# Reading a Nanobody Interface, Mutation by Mutation

The target, a host attachment protein from Saprospiraceae (possibly a single domain): MKQNQEKQVAGVWMDNNKAFIVSRPADNNAGEFVISEKIEATHYHGEKGEHASMNAEPQNLAKYHKAISKSILNYDHILVFGPGKAQEQLVNFLREDAHFNSKQLTLEASQHLTDHQLIAKVRDFFA

The starting nanobody: QVQLVESGGGLVQAGGSLRLSCAASGSLTGPFNDGWYRQAPGKERELVAAIQASGRLYYADSVKGRFTISRDNAKNTVYLQMNSLKPEDTAVYYCNFKGFPRGGSYMDFEPYWGKGTPVTVSS

Predicted starting complex, target first:
């Protein structure tokens, strides 16, 4: 049973290849953030020659964004951070999903971070 | 600052109709996603209908074919036409506007809410 008064929060660190969801465990008594999910984009690889340069195709990008959106659907405030433009692209995808209209989304630029740094960033942002 | 003013709620008999309005004011530039939510006593707030900045529409299954969302961009106003009302539609109805700044100018995309307008459908 979900309680309406508790604001649920999560962080998403992402680039074009992978996303880490940083959230509290379903048991809210622990109160500690962990990396709760890793989502990887699908890319072609393993062939030689002209396939060595991997790019996300439009349908693969949509699958990646959709997987992230499903993982964050139940949070009220989501911090999206990471290098480059990946987080902006996700927000553009979420803009078309009405279930995200009620949510607060915060975007920040970030470099690559270790697992401990990811957790610390999200904890400190929502402190 | 966006300020939202809701109107059009009230008491209506089952089978009747109501039209809710939500006018947005303040320094408004750019596209918004607009929506209506409702919350019945003892229940969670639920999304009823939305019209995205792109024009894409959403309706909850419980209201499809009975409710219609529309928007008048010149008036910064969103409407919910509610037809064939049922007692289970009784709730406080809230409008919601969410902006998306152009060109990534802002890092924080916060939703705005009205105060709510009560709707009661008597059997």
């Amino acid at each position: 049973m979900k309680q309406n008064q508790e604001k649920q929060v999560a962080g998403v660190w992402m680039d074009n290849n992978k996303a880490f969801i940083v959230s509290r465990p379903a048991d809210n008594n622990a109160g500690e953030f962990v990396i709760s999910e890793k989502i990887e984009a699908t890319h072609y690889h393993g062939e030689k020659g002209e396939h060595a340069s991997m790019n996300a195709e439009p349908q693969n990008l949509a699958k990646y964004h959709k997987a992230i959106s499903k993982s964050i659907l139940n949070y009220d405030h989501i911090l999206v951070f990471g290098p480059g433009k990946a987080q902006e692209q996700l927000v553009n995808f979420l803009r078309e999903d009405a279930h995200f209209n009620s949510k607060q989304l915060t975007l920040e630029a970030s470099q690559h971070l270790t697992d401990h740094q990811l957790i610390a960033k999200v904890r400190d942002f929502f402190a | 600052q966006v300020q939202l003013v809701e109107s059009g709620g009230g008491l209506v008999q089952a089978g009747g109709s109501l039209r809710l309005s939500c006018a947005a004011s303040g320094s408004l530039t750019g596209p918004f996603n607009d929506g209506w939510y409702r919350q019945a006593p003892g229940k969670e707030r639920e999304l009823v209908a939305a019209i995205q900045a792109s024009g894409r529409l959403y309706y909850a299954d419980s209201v499809k074919g009975r409710f219609t969302i529309s928007r008048d961009n010149a008036k910064n106003t969103v409407y919910l036409q509610m037809n064939s009302l049922k007692p289970e539609d009784t709730a406080v109805y809230y409008c919601n506007f969410k902006g998306f700044p152009r060109g990534g100018s802002y890092m924080d995309f916060e939703p705005y809410w009205g105060k709510g307008t009560p709707v009661t459908v008597s059997s």

The site spans a helical stretch of the target around Arg95 to Asn101, a short loop, and a strand from Gln104 to Ala109. The binder's CDR1 and CDR2 loops meet the helical stretch, while CDR3 pairs with the strand, backbone to backbone. Numbering is sequential along each chain rather than by an antibody scheme.

Every structure and outcome here is computed, and none is measured. Each trial mutates the reference, the best binder so far, and is compared with it.

## Trial 1

Binder Ser54 hydrogen-bonds to target Glu96, Gly104 grazes target Glu88, Phe109 rests against target Val91 and Leu105, and Glu110 meets target Gln104. What follows from valine in place of Ser54, leucine in place of Gly104, methionine in place of Phe109 and serine in place of Glu110?

Prediction: The variant ranks far lower. Met109 preserves its position's contacts and Ser110 bonds to target Gln104, but Val54 lacks a hydroxyl for target Glu96, and binder Pro111 loses packing. Either loss may matter.

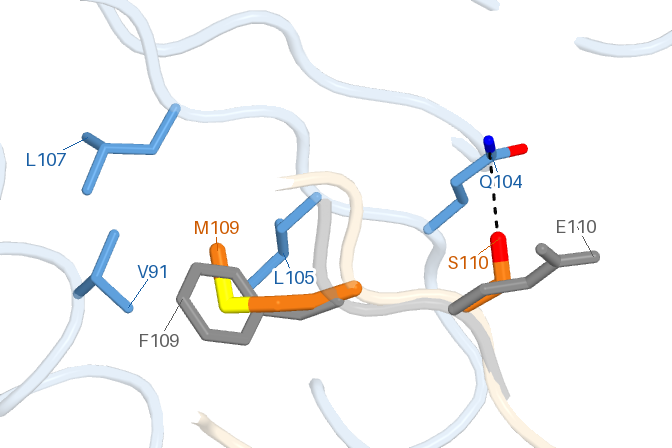
Methionine in place of Phe109 and serine in place of Glu110 (old side chains gray, new orange), near target Val91, Gln104 and Leu105 (blue). The close-ups each come from a single predicted structure, whose polar contacts are dashed; a bond that most other predictions lack is treated as absent in the text.

## Trial 2

Binder Ala50 skims the helical stretch, Tyr58 covers target Ala98 and His99, and Lys98 hydrogen-bonds to the backbone of target Phe100 and Lys103. What about glycine in place of Ala50, asparagine in place of Tyr58 and leucine in place of Lys98?

Prediction: It underperforms badly in silico. Asn58 misses target His99, and Leu98 retains only packing against target Asn101. New hydrogen bonds elsewhere apparently cannot replace those from lysine's amino group.

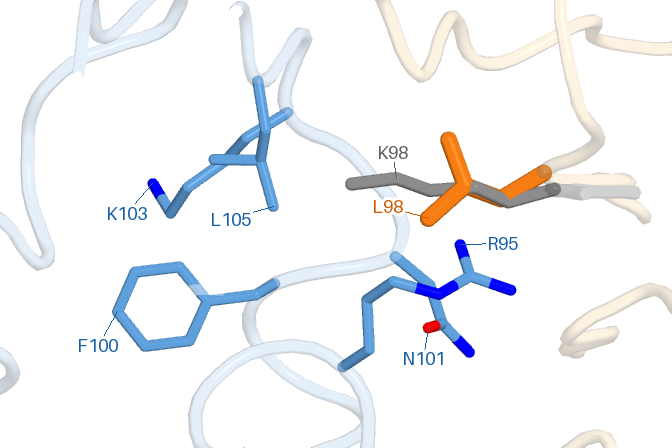
Leucine in place of Lys98, beside target Phe100, Asn101 and Lys103.

## Trial 3

Binder Phe109 pairs with target Leu105, Pro111 lies along target Ser102 to Gln104, and Asn96 and Gly104 are marginal. How does the binder fare with valine in place of both Asn96 and Pro111, arginine in place of Gly104 and leucine in place of Phe109?

Prediction: It ranks much lower. Leu109 holds no lasting contact, and Val111 keeps only target Ser102, suggesting that this end of CDR3 loosens.

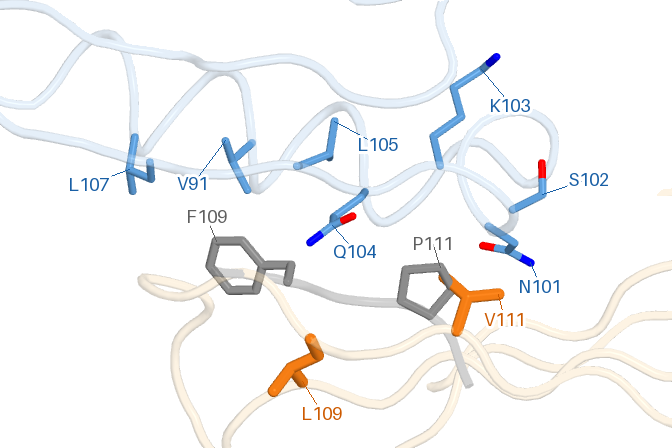
Leucine in place of Phe109 and valine in place of Pro111, near target Val91, Ser102 and Leu105.

## Trial 4

Binder Tyr58 meets the helical stretch, Asn96 brushes target Asn101, and Phe109 and Pro111 line the strand. What comes of phenylalanine in place of Tyr58, threonine in place of Asn96, leucine in place of Phe109 and glycine in place of Pro111?

Prediction: The design ranks far lower, with no reliable placement on the target. Losing both an aromatic ring and proline's rigidity may unsettle CDR3.

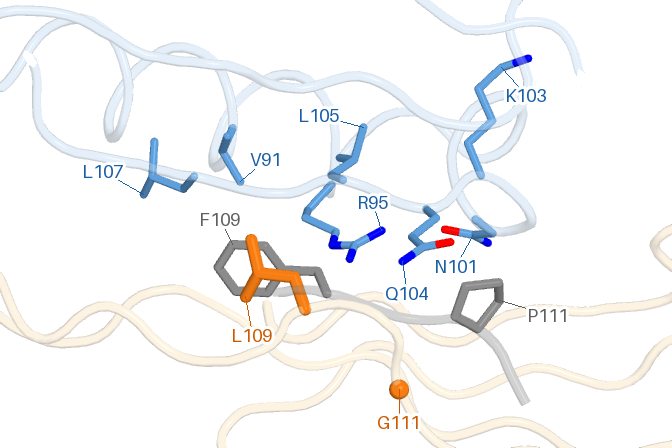
Leucine in place of Phe109 and glycine in place of Pro111, near target Val91, Gln104 and Leu105.

## Trial 5

Binder Ala50, Arg56 and Gly104 hardly reach the target, whereas Phe109 sits against target Val91 and Leu105. What if we put aspartate in place of both Ala50 and Phe109, tyrosine in place of Arg56 and threonine in place of Gly104?

Prediction: It ranks far below the reference, and its pose is uncertain. Burying a carboxylate against those hydrophobic side chains would probably be costly.

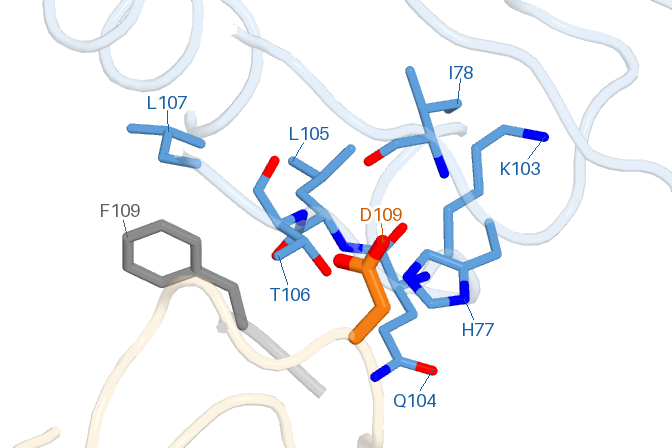
Aspartate in place of Phe109, overlaid on the reference's pose near target Gln104, Leu105 and Thr106.

## Trial 6

Binder Phe32 and Ser105 have no stable partners, Phe100 leans on target Arg95, and Phe109 contacts target Val91 and Leu105. What happens with aspartate in place of Phe32, arginine in place of both Phe100 and Ser105, and tyrosine in place of Phe109?

Prediction: This variant ranks higher and becomes the reference, carrying all four mutations forward. Arg100 lets go of target Arg95, which now forms a salt bridge with binder Asp32 and packs against binder Tyr109. The tyrosine also keeps phenylalanine's contacts. Better engagement of that arginine plausibly helps, though no mutation is isolated.

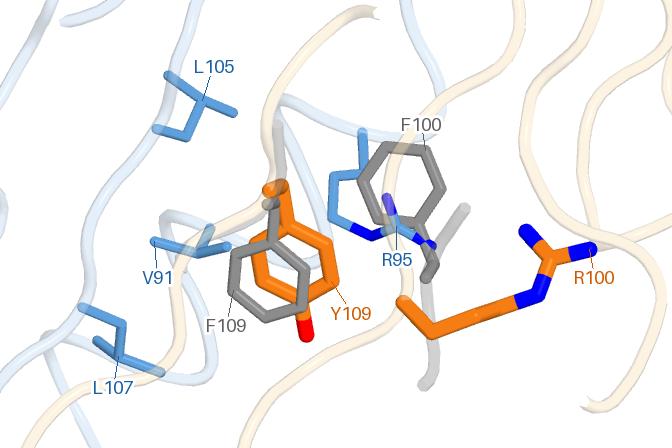
Tyrosine in place of Phe109 and arginine in place of Phe100, with target Val91, Arg95 and Leu105.

## Trial 7

Binder Asn33 hydrogen-bonds to target Arg95 and Asn101, Lys98 bonds to target backbone, and Tyr106 covers target Thr106, Glu108 and Phe125. What do you expect from valine in place of both Asn33 and Lys98, and tryptophan in place of Tyr106?

Prediction: A much lower rank. Both valines touch target Asn101 without hydrogen bonds, Trp106 keeps only target Glu108, and binder Asp32 loses its salt bridge. The broken polar network is the likely cause.

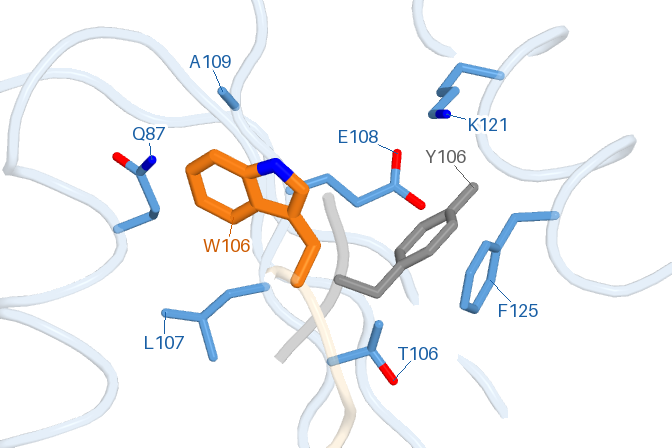
Tryptophan in place of Tyr106, near target Thr106, Glu108 and Phe125.

## Trial 8

Binder Gln52 hydrogen-bonds to target Arg95 and Asn101, Tyr58 covers target Ala98, and Tyr109 meets target Val91. How about tyrosine in place of Gln52, methionine in place of Tyr58 and leucine in place of Tyr109?

Prediction: In silico it greatly underperforms, and no dependable pose emerges. Tyrosine may be too bulky for glutamine's niche, and two aromatic contacts are replaced at once.

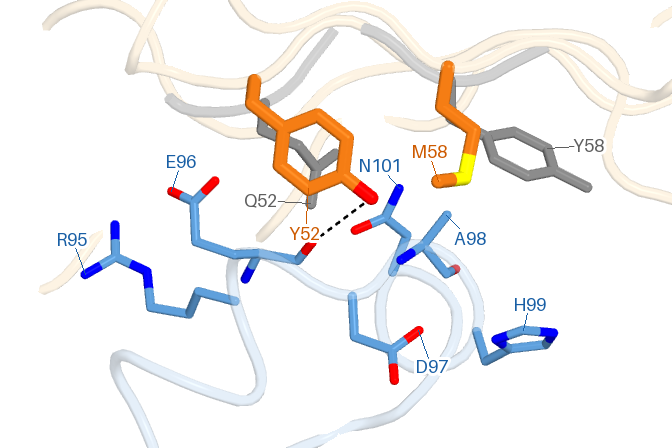
Tyrosine in place of Gln52 and methionine in place of Tyr58, by target Arg95, Ala98 and His99.

## Trial 9

Binder Arg56 grazes target Glu96, Tyr58 covers target Ala98 and His99, and Tyr106 lies across the strand. Where do valine in place of Arg56, phenylalanine in place of Tyr58 and glycine in place of Tyr106 leave us?

Prediction: About level, so the reference stays. Phe58 keeps both partners, while Gly106 merely brushes target Leu107. The hydroxyl at 58 and the ring at 106 both appear dispensable.

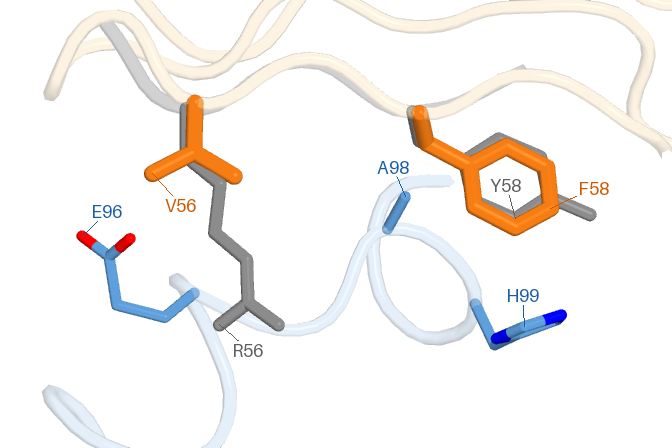
Phenylalanine in place of Tyr58 and valine in place of Arg56, with target Glu96, Ala98 and His99.

## Trial 10

Binder Lys98 bonds to target backbone and Asp108 to target Gln104 and Thr106, while Tyr109 and Pro111 line the strand. What results from tyrosine in place of Lys98, serine in place of Asp108, arginine in place of Tyr109 and aspartate in place of Pro111?

Prediction: The variant ranks far lower, without a trustworthy pose. Four contacting side chains change character together, so the cause cannot be narrowed down.

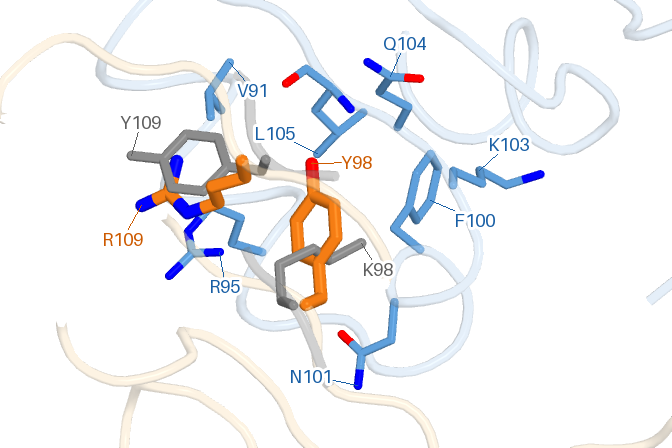
Arginine in place of Tyr109 and tyrosine in place of Lys98, overlaid on the reference's pose near target Arg95, Asn101 and Leu105.

## Trial 11

Binder Ser54 bonds to target Glu96, which Arg56 skims, and Pro111 hugs target Ser102 to Gln104. What about aspartate in place of Ser54, tyrosine in place of Arg56 and leucine in place of Pro111?

Prediction: It underperforms heavily in silico, its placement unresolved. Asp54 might repel target Glu96, and leucine may fit less snugly than proline.

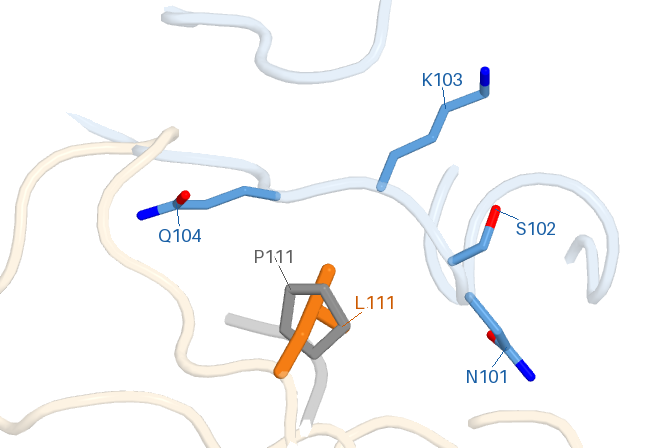
Leucine in place of Pro111, overlaid on the reference's pose by target Ser102, Lys103 and Gln104.

## Trial 12

Binder Asp34 grazes target Asn101, Tyr58 covers target Ala98 and His99, and Asp108 and Pro111 share target Gln104. What follows from phenylalanine in place of Asp34, glycine in place of Tyr58, glutamate in place of Asp108 and leucine in place of Pro111?

Prediction: The rank is far lower. Glu108 preserves aspartate's hydrogen bonds, but Leu111 keeps only target Ser102, and binder Gly58 and Leu47 both lose target Ala98 and His99. Lost packing probably outweighs the contacts gained elsewhere.

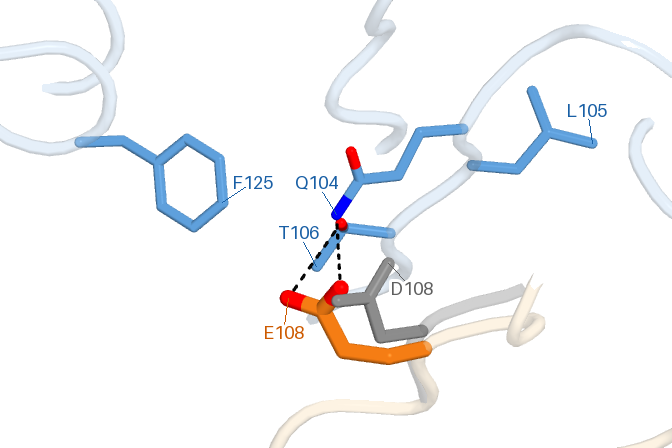
Glutamate in place of Asp108, beside target Gln104 and Thr106.

## Trial 13

Binder Tyr106 reaches target Phe125, while Glu110 and Pro111 rest against target Gln104. How do histidine in place of Tyr106, isoleucine in place of Glu110 and phenylalanine in place of Pro111 fare?

Prediction: Together they rank lower. Phe111 keeps proline's partners, but His106 misses target Phe125 and Ile110 disengages. Binder Tyr37 and Asp108 lose hydrogen bonds to target Ser102 and Gln104, respectively, perhaps because the larger ring shifts its neighbors.

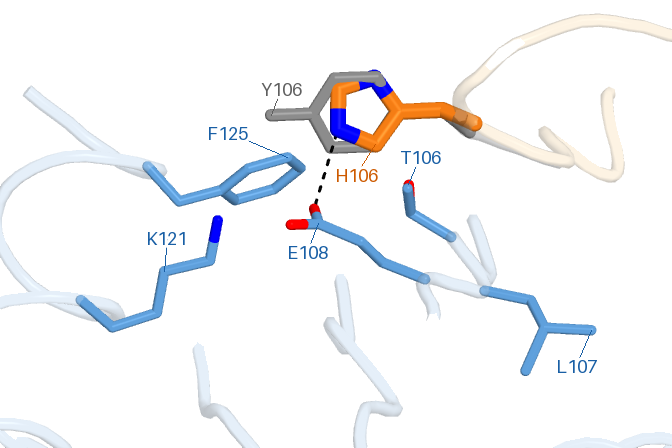
Histidine in place of Tyr106, near target Thr106, Glu108 and Phe125.

## Trial 14

Binder Ser54 bonds to target Glu96, while Met107 and Tyr109 pair with target Leu107 and Leu105. What happens with isoleucine in place of Ser54, leucine in place of Met107 and lysine in place of Tyr109?

Prediction: It ranks much lower, and no convincing pose is found. Isoleucine lacks serine's hydroxyl, and lysine probably suits the hydrophobic patch poorly.

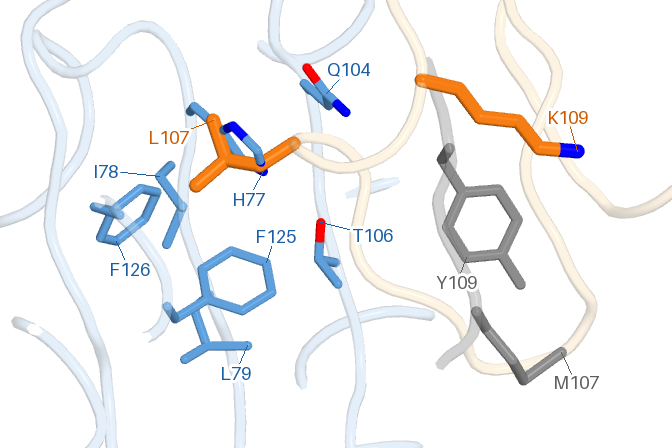
Lysine in place of Tyr109 and leucine in place of Met107, overlaid on the reference's pose near target Leu79, Gln104 and Thr106.

## Trial 15

Binder Arg56 brushes target Glu96, Asp108 bonds to target Gln104 and Thr106, and Tyr109 leans on target Arg95. What if we put lysine in place of both Arg56 and Tyr109, and threonine in place of Asp108?

Prediction: The reference far outperforms it in silico. Thr108 loses the hydrogen bonds, and Lys109 brings positive charge close to target Arg95, likely trading packing for repulsion.

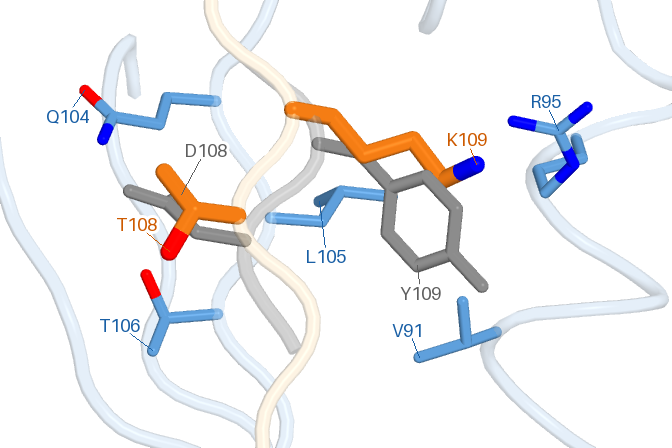
Lysine in place of Tyr109 and threonine in place of Asp108, with target Arg95, Gln104 and Thr106.

## Trial 16

Binder Pro101 and Arg102 lack lasting partners, while Met107 meets target Leu107 through packing and a backbone hydrogen bond. What comes of tyrosine in place of Pro101, serine in place of Arg102 and isoleucine in place of Met107?

Prediction: It outperforms the reference in silico and replaces it, keeping all three mutations. Contacts at these positions are unchanged and do not explain the gain. Branched isoleucine may favor a strand shape, or the other mutations may ease the loop.

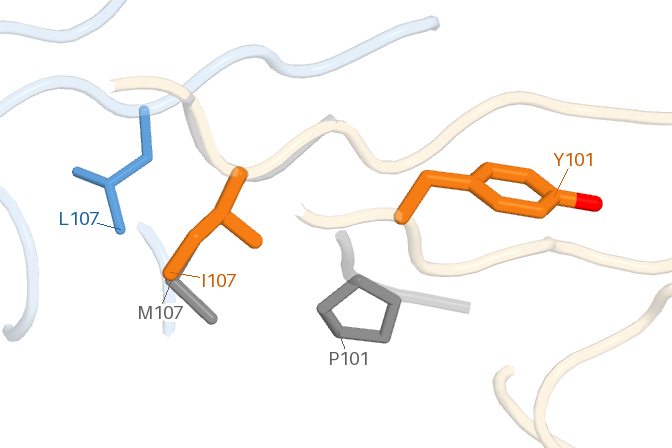
Isoleucine in place of Met107 and tyrosine in place of Pro101, with target Leu107.

## Trial 17

Binder Tyr58 covers target Ala98 and His99, while Tyr106 and Pro111 meet opposite ends of the strand. What do you expect from glutamate in place of Tyr58, methionine in place of Tyr106 and phenylalanine in place of Pro111?

Prediction: A far lower rank. Met106 and Phe111 retain the old partners, but Glu58 scarcely reaches target Ala98, which binder Leu47 also loses. A carboxylate seems a poor substitute for that ring.

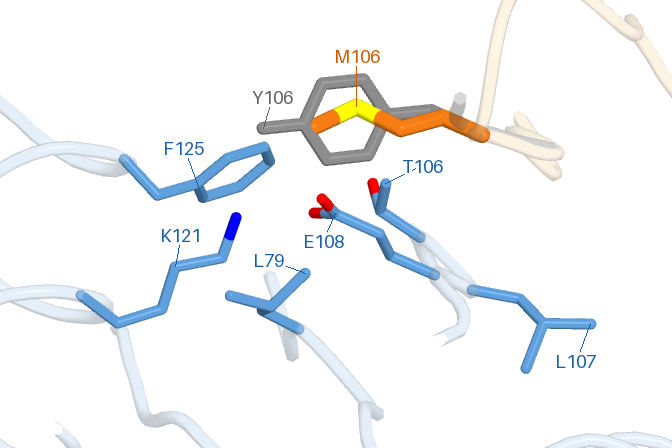
Methionine in place of Tyr106, near target Thr106, Glu108 and Phe125.

## Trial 18

Binder Arg105 now forms a salt bridge with target Glu108, Tyr58 covers target Ala98, and Tyr109 and Pro111 line the strand. How about arginine in place of Tyr58, methionine in place of Arg105, tryptophan in place of Tyr109 and isoleucine in place of Pro111?

Prediction: This variant sharply underperforms in silico, with no settled pose. Methionine cannot make the salt bridge, and tryptophan may be too large, but neither effect is isolated.

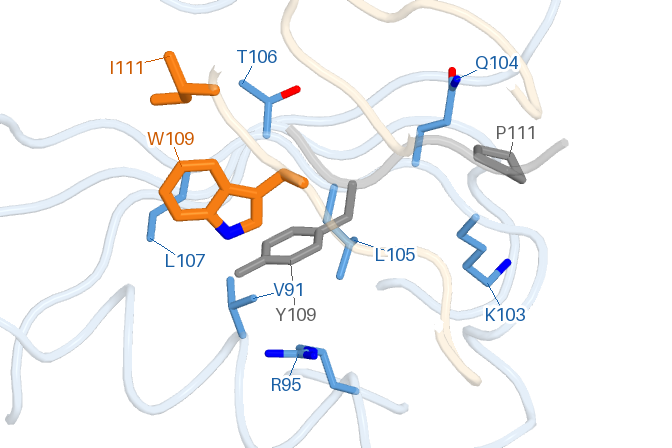
Tryptophan in place of Tyr109 and isoleucine in place of Pro111, near target Val91, Arg95 and Gln104.

## What this target wants

The best design comes from trial 16, includes the mutations of trial 6, and ranks far higher than the start, with a confidently predicted interface.

Its sequence: QVQLVESGGGLVQAGGSLRLSCAASGSLTGPDNDGWYRQAPGKERELVAAIQASGRLYYADSVKGRFTISRDNAKNTVYLQMNSLKPEDTAVYYCNFKGRYSGGRYIDYEPYWGKGTPVTVSS

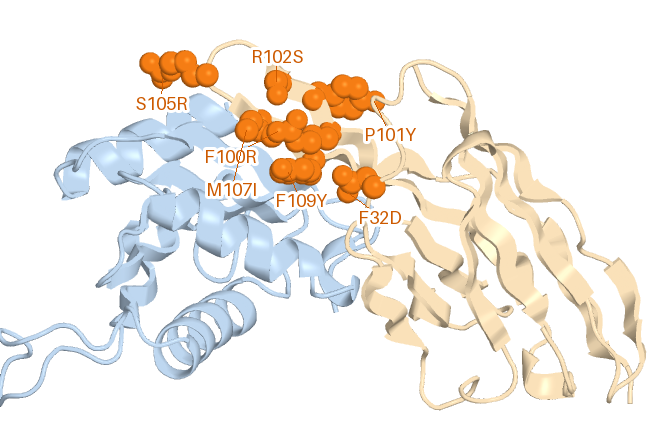
The final complex, target pale blue and binder pale orange, with side chains that differ from the start as orange spheres.

Because mutations always come in groups, preferences at single positions are inferences. The predictions favor a CDR3 paired with the target strand: hydrophobic Ile107 against target Leu107, a carboxylate at 108 for target Gln104 and Thr106, tyrosine or phenylalanine at 109 over target Val91 and Leu105, and proline at 111.

Around target Arg95 to Lys103, they favor hydrogen bonds from binder Asn33, Tyr37, Gln52, Ser54 and Lys98, an aspartate at 32 facing target Arg95, and an aromatic ring at 58 over target Ala98 and His99. Binder positions 56 and 106 look more forgiving.

The predictions disfavor charged or aliphatic side chains at binder position 109, and possibly tryptophan too. They also weigh against replacing Pro111, removing the ring at 58, or exchanging the hydrogen-bonding side chains for hydrophobic ones.